The target is a DUF7352 domain-containing protein from Lachnospiraceae.

Target sequence (possibly one domain of the protein): MLIYKEQLPEDTMDVRLLELPFSTVEAARKAVLKIDMQYGTPCMWYQADAEEQCLISGKKNSFLVMAIGTGHDWGHVLSRDGYIGTALLYDGALVLHYFLLEKPNTEKTETEKQETKQ

Starting nanobody binder, numbered sequentially along the chain: QVQLVESGGGLVQAGGSLRLSCAASGSISDDYSLGWYRQAPGKQREVVATSVFPGIIGYADSVKGRFTISRDNDKNTVDLQMNNLKPEDTADYYCRAKEISPDSDSKKYWGQGTQVTVSS

All structures and binding effects described here are predicted by computation, not measured in experiments.

Trial 1. What happens when the binder takes p.Pro54Asp in CDR2 and p.Lys108Met in CDR3?

Result: The pair is predicted to be harmless, with no gain, so the starting design remains the parent sequence. Binder position 54 has no lasting contact with the target as either residue. Uncharged Met108 gives up the lysine's salt bridge to target Asp11, which suggests that this bridge is dispensable.

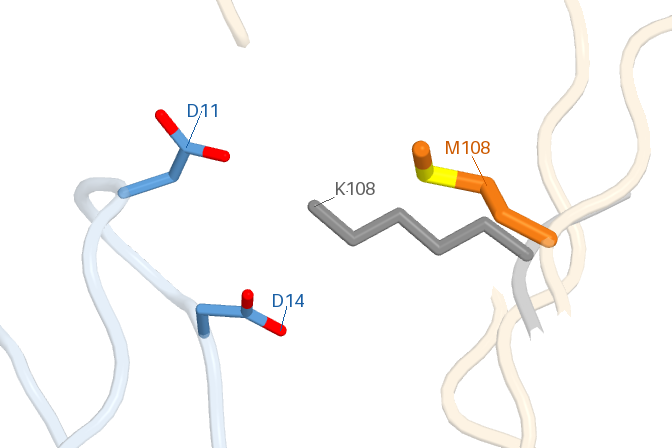
The p.Lys108Met site with target Asp11 and Asp14, showing the old side chain in gray, the new one in orange and target residues in blue. Dashes in these pictures mark polar contacts in a single prediction; the text follows the consensus of the predictions, so the two can differ.

Trial 2. How does p.Gly55Tyr in CDR2 fare?

Result: The ranking is essentially unchanged, and the mutation is not kept. Binder Gly55 only grazes target Val77, and the tyrosine only grazes target Thr109. There seems to be room for a ring here, but little for it to rest against.

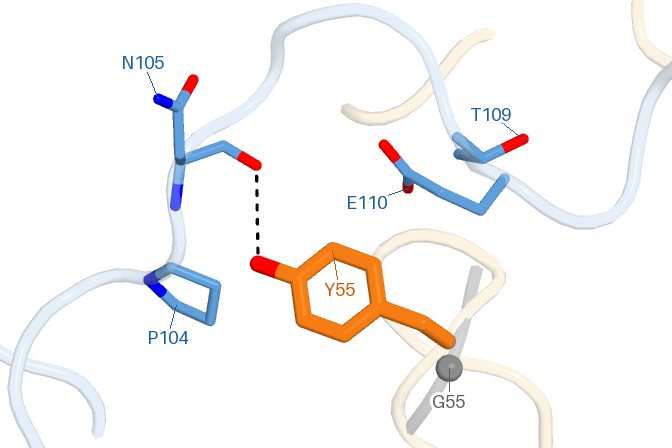
The p.Gly55Tyr site with target Pro104, Asn105, Thr109 and Glu110.

Trial 3. What do p.Val52Lys and p.Gly58Glu do together in CDR2?

Result: The design ranks far lower and is discarded. In the parent sequence, Val52 nestles against target Val15 and Trp74, while Gly58 lies lightly against target Met13, Asp73 and Trp74. The mutant cannot be placed reliably on the target, so its contacts are unknown. Burying charges in this largely hydrophobic patch is probably costly, though the two mutations cannot be judged separately.

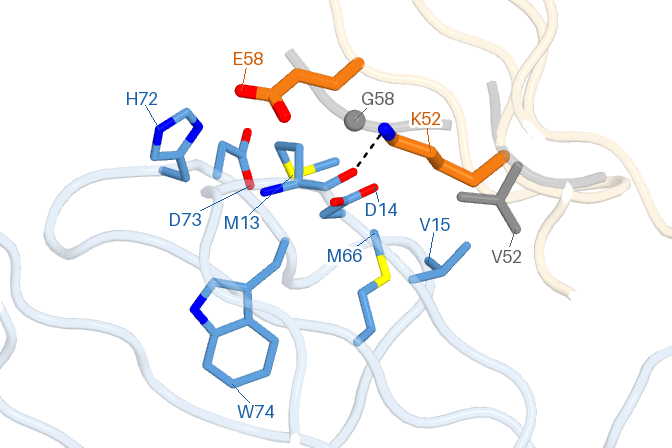
The p.Val52Lys and p.Gly58Glu sites with target Met13, Val15, Asp73 and Trp74.

Trial 4. What is the effect of p.Pro54Thr with p.Gly55Arg in CDR2?

Result: Predicted affinity stays about level, and the parent sequence stands. Binder Thr54 finds no steady partner, and Arg55 merely brushes target Pro104 and Asn105. Both positions appear to lie at the rim of the interface, where quite different side chains are tolerated.

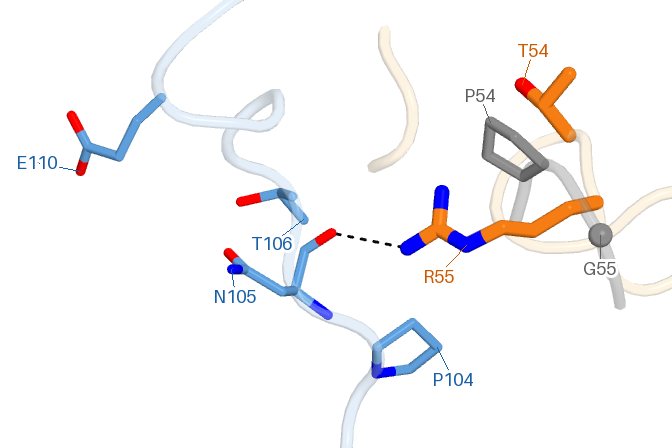
The p.Gly55Arg and p.Pro54Thr sites with target Pro104, Asn105, Thr106 and Glu110.

Trial 5. How does the binder respond to p.Ile57Lys in CDR2 and p.Ser104Pro in CDR3?

Result: The modelled interface improves, and both mutations enter the parent sequence. Binder Pro104 keeps the serine's contact with target Gln7 and adds target Arg16. Lys57 skims target Asp73 and Trp74, as the isoleucine did, and also Gly75, while binder Ile56 loses its contact with the target's own Pro104. Proline may stiffen CDR3, and lysine may suit the nearby acid, but neither is tested alone.

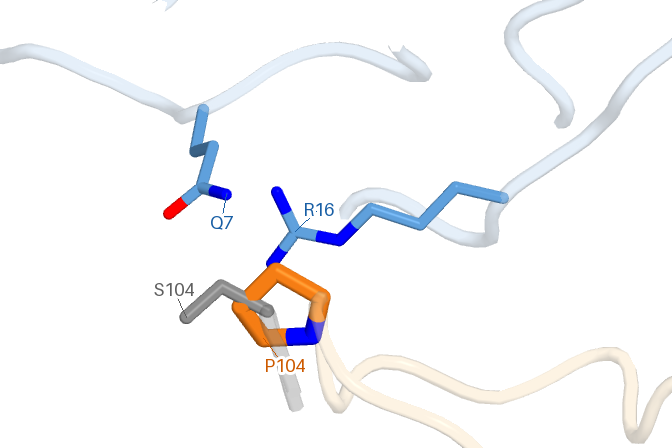
The p.Ser104Pro site with target Gln7 and Arg16.

Trial 6. What follows from p.Lys57Arg and p.Gly58Ile in CDR2?

Result: The pair is expected to reduce affinity and is dropped. Binder Ile58 settles against target Met13 and Met66, Val52 also reaches Met66, and Arg57 just grazes target Val77. However, binder Thr50, Val52 and Ile56 all lose their packing with target Trp74. A plausible reading is that a side chain at 58 crowds the tryptophan out of its niche, at a cost the new contacts do not repay.

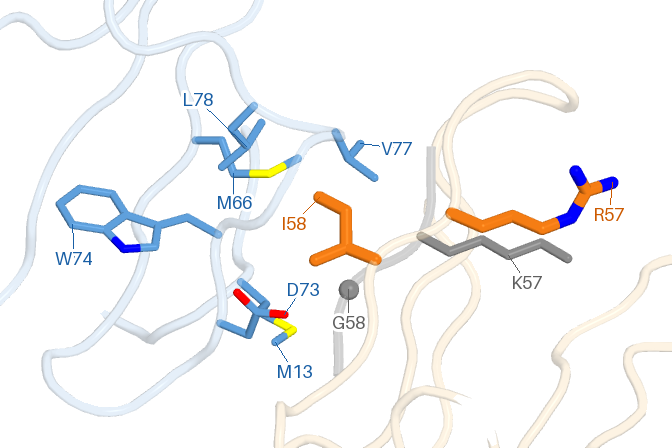
The p.Gly58Ile and p.Lys57Arg sites with target Met13, Met66, Asp73, Trp74 and Val77.

Trial 7. Where do p.Thr50Arg in CDR2 and p.Ser101Glu in CDR3 leave the design?

Result: It ranks lower, so neither mutation is kept. Binder Arg50 retains contact with target Trp74, lies against Met13, hydrogen-bonds to its backbone and forms a salt bridge with Asp14. Meanwhile, Glu101 loses the serine's backbone hydrogen bond to target Leu17, binder Lys98 no longer packs against Asp14, and binder Lys108 parts from target Asp11. The loosening of CDR3 may outweigh the arginine's gains.

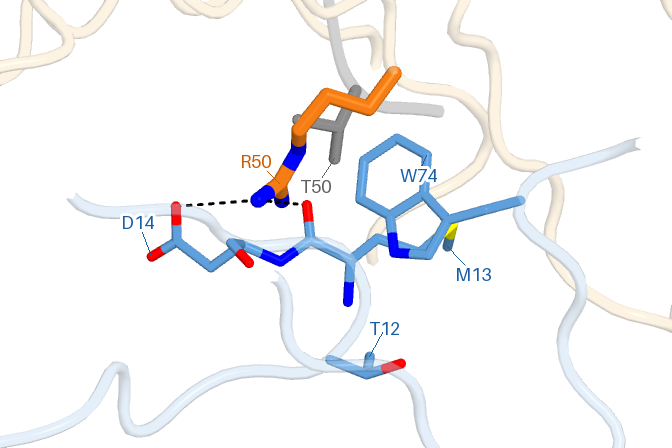
The p.Thr50Arg site with target Thr12, Met13, Asp14 and Trp74.

Trial 8. What does p.Tyr59Leu in CDR2 do?

Result: It is predicted to be harmless but no better, and is not adopted. Binder Leu59 makes the same backbone-to-backbone hydrogen bond with target Asp73 as the tyrosine. That bond uses main-chain atoms, which probably explains why the ring can go.

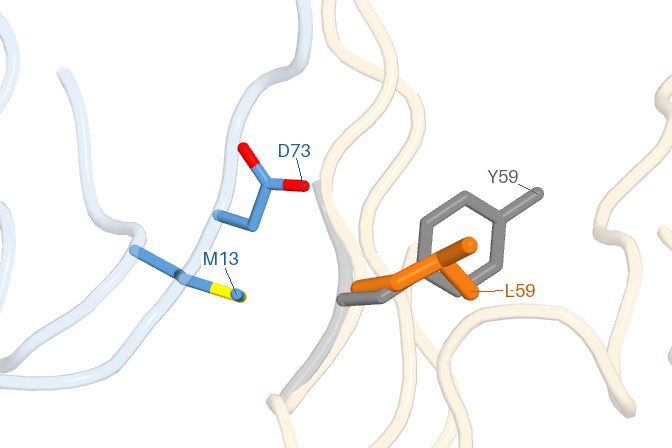
The p.Tyr59Leu site with target Met13 and Asp73.

Trial 9. How does p.Ile100Val in CDR3 compare with the parent sequence?

Result: The two rank about equally, so Ile100 stays. The binder's valine rests against target Val15 and Leu17 just as the isoleucine does. Either branched hydrophobic side chain seems sufficient for this nonpolar strand surface.

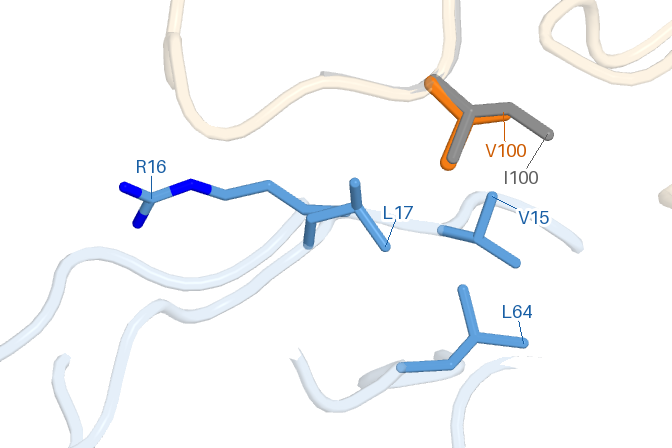
The p.Ile100Val site with target Val15, Arg16, Leu17 and Leu64.

Trial 10. What comes of p.Ser101Val and p.Pro102Asn in CDR3?

Result: Little change in affinity is expected, and the parent sequence is retained. Binder Val101 preserves the backbone hydrogen bond to target Leu17. Asn102 loses the proline's packing with Leu17 but still touches target Glu19 and hydrogen-bonds to Arg16, and binder Lys108 gains a salt bridge to target Asp14. The loop seems to tolerate substitutions that leave its pairing with the target strand intact.

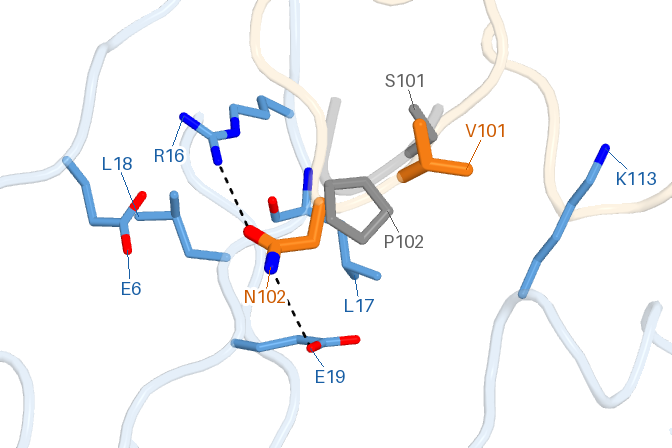
The p.Pro102Asn and p.Ser101Val sites with target Arg16, Leu17, Leu18 and Glu19.

Trial 11. What happens with p.Phe53Leu in CDR2 and p.Pro104Asp in CDR3?

Result: The modelled interface deteriorates, and the pair is set aside. Binder Phe53 spans target Leu64, Lys103, Pro104 and Thr106, whereas the smaller leucine holds only Leu64 and Pro104. Binder Asp104 makes only faint contact with target Gln7 and Arg16, despite the arginine's opposite charge. Lost packing at either site could be responsible.

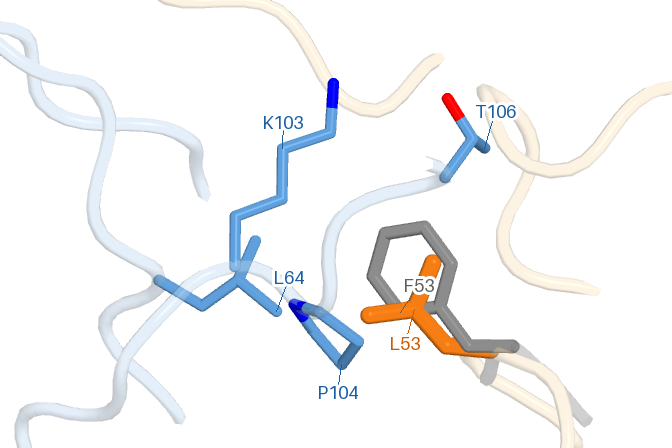
The p.Phe53Leu site with target Leu64, Lys103, Pro104 and Thr106.

Trial 12. What is the effect of p.Arg96Lys in CDR3?

Result: The ranking holds roughly steady, and Arg96 stays. The binder's salt bridge to target Asp14 fades to a marginal contact, while binder Lys98 gains a hydrogen bond to the backbone of target Val15. The changes may offset each other, or the bridge may contribute little.

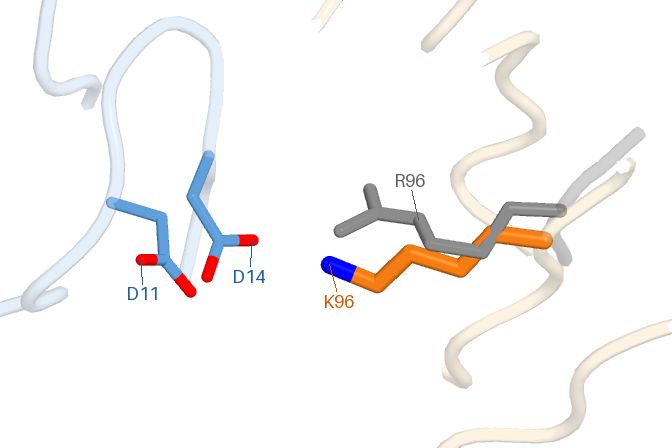
The p.Arg96Lys site with target Asp11 and Asp14.

Trial 13. How do p.Ile56Met in CDR2 and p.Pro102Trp in CDR3 fare?

Result: Together they are predicted to be harmful and are not carried forward. Binder Met56 keeps target Val77 and reaches Leu64 and Met66, but lets go of Trp74. Binder Trp102 retains the backbone hydrogen bond to target Arg16 while losing the packing with Leu17 and Glu19. The departure from Trp74, a poor fit for the bulky ring at 102, or both could explain the drop.

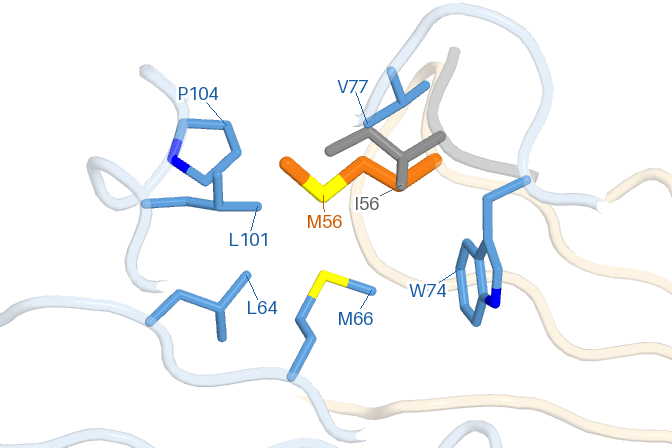
The p.Ile56Met site with target Leu64, Met66, Trp74 and Val77.

Trial 14. What about p.Ile56Arg in CDR2 combined with p.Pro104Asp in CDR3?

Result: This design ranks lower than the parent sequence, which is kept. Binder Arg56 stays against target Val77 but loses Trp74, and Asp104 has no lasting contact where proline met target Gln7 and Arg16. Charged groups seem poor substitutes for compact nonpolar ones at these sites, although their separate costs are unknown.

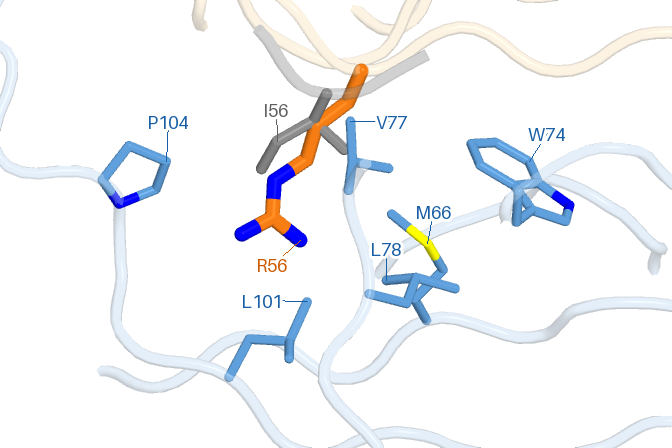
The p.Ile56Arg site with target Met66, Trp74, Val77 and Leu78.

Trial 15. What does p.Gly58Asp in CDR2 do on its own?

Result: It is expected to reduce affinity sharply and is rejected. The binder shifts on the target, and Asp58 presses against target Trp74 and His76, while binder Thr50, Val52 and Ile56 all lose Trp74. Binder Ile56 regains target Pro104, but binder Asp61 comes close to the like-charged target Asp73. Together with the glutamate and isoleucine variants, this suggests that Trp74 needs the space glycine leaves, and that an acid is especially disruptive.

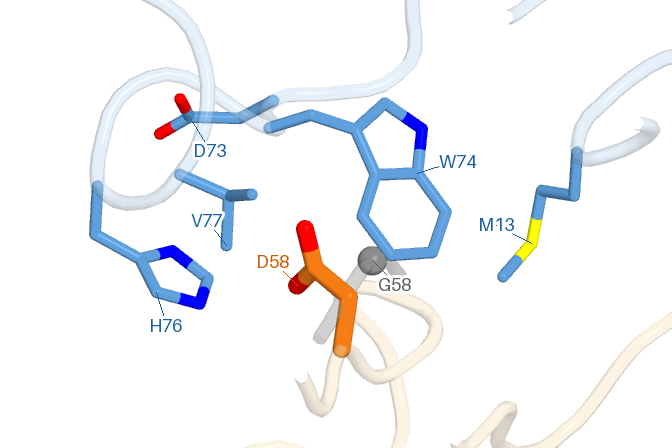
The p.Gly58Asp site with target Met13, Asp73, Trp74 and His76.

Trial 16. How does the design respond to p.Lys98Tyr in CDR3?

Result: The mutation is predicted to be helpful and joins the parent sequence. Binder Tyr98 trades the lysine's packing and salt bridge with target Asp14 for a hydrogen bond to the backbone of target Val15. Binder Ile100 gains contact with target Arg16, while Lys108 loses its bridge to target Asp11. Lys98 made a similar bond to Val15 in trial 12 without an overall gain, so the benefit may also come from the rigid ring seating CDR3 against the strand.

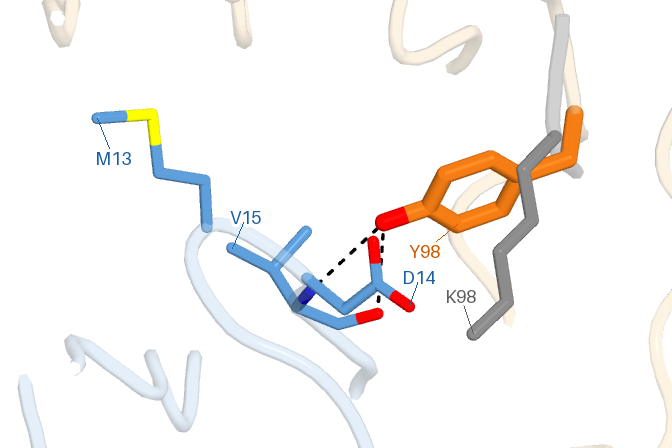
The p.Lys98Tyr site with target Met13, Asp14 and Val15.

Trial 17. What do p.Phe53Tyr and p.Tyr59Gly do together in CDR2?

Result: The pair is expected to enhance affinity, and both mutations are kept. Binder Tyr53 meets target Leu64, Pro104 and Thr106 as the phenylalanine did, and Gly59 preserves the backbone bond to target Asp73. The differences lie elsewhere: framework Val47 and Asp61 gain contact with target His72 and Gly71, respectively, although Asp61 also nears the like-charged Asp73. Binder Thr50 loses packing with target Met13, and Lys64 with Asp73. Glycine may let the framework settle closer, but neither mutation can be credited alone.

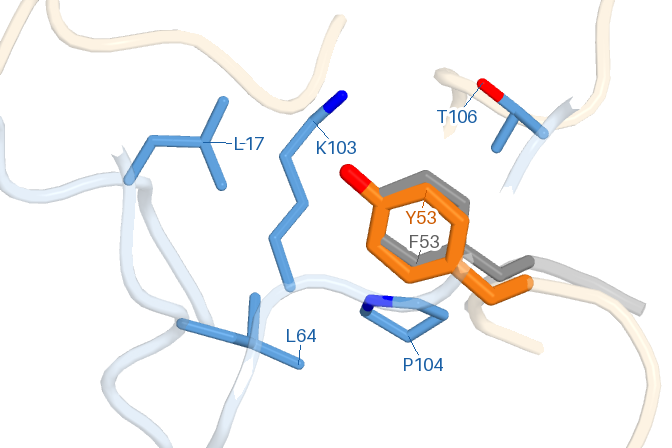
The p.Phe53Tyr site with target Leu64, Lys103, Pro104 and Thr106.

The best design carries p.Phe53Tyr, p.Ile57Lys, p.Tyr59Gly, p.Lys98Tyr and p.Ser104Pro. It ranks far higher than the starting design, and its interface is predicted with confidence.

Final sequence: QVQLVESGGGLVQAGGSLRLSCAASGSISDDYSLGWYRQAPGKQREVVATSVYPGIKGGADSVKGRFTISRDNDKNTVDLQMNNLKPEDTADYYCRAYEISPDPDSKKYWGQGTQVTVSS

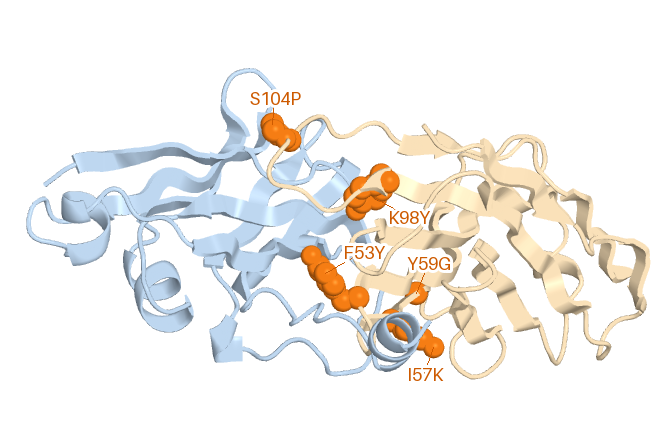
The final complex, with the target in pale blue, the binder in pale orange and the side chains that differ from the start as orange spheres.

What does this target want from a binder? The predictions favor a snug, uncharged niche for target Trp74, formed by binder Thr50, Val52 and Ile56, with glycine at 58 leaving room. Nearby, they favor an aromatic ring at binder position 53, against target Leu64, Pro104 and Thr106. Binder position 59 bonds to target Asp73 through its backbone and needs no large side chain, while framework Lys64 supplies a salt bridge to the same aspartate.

Along the target strand from Val15 to Glu19, the predictions favor tyrosine at binder position 98, isoleucine or valine at 100, and residues at 101 and 102 that preserve the hydrogen bonds to target Leu17 and Arg16. Proline at binder position 104, against target Gln7 and Arg16, and lysine at 57 are favored as a pair. Binder positions 54, 55 and 108 appear permissive, and individual salt bridges to target Asp11 and Asp14 seem expendable.

The predictions argue most strongly against a side chain at binder position 58, especially an acidic one. On the evidence of paired mutations only, they also disfavor positive charges at 50, 52 and 56, methionine at 56, leucine at 53, acids at 101 and 104, and tryptophan at 102. Extra contacts are not expected to help if they cost the binder its hold on target Trp74 or its backbone pairing with target Leu17.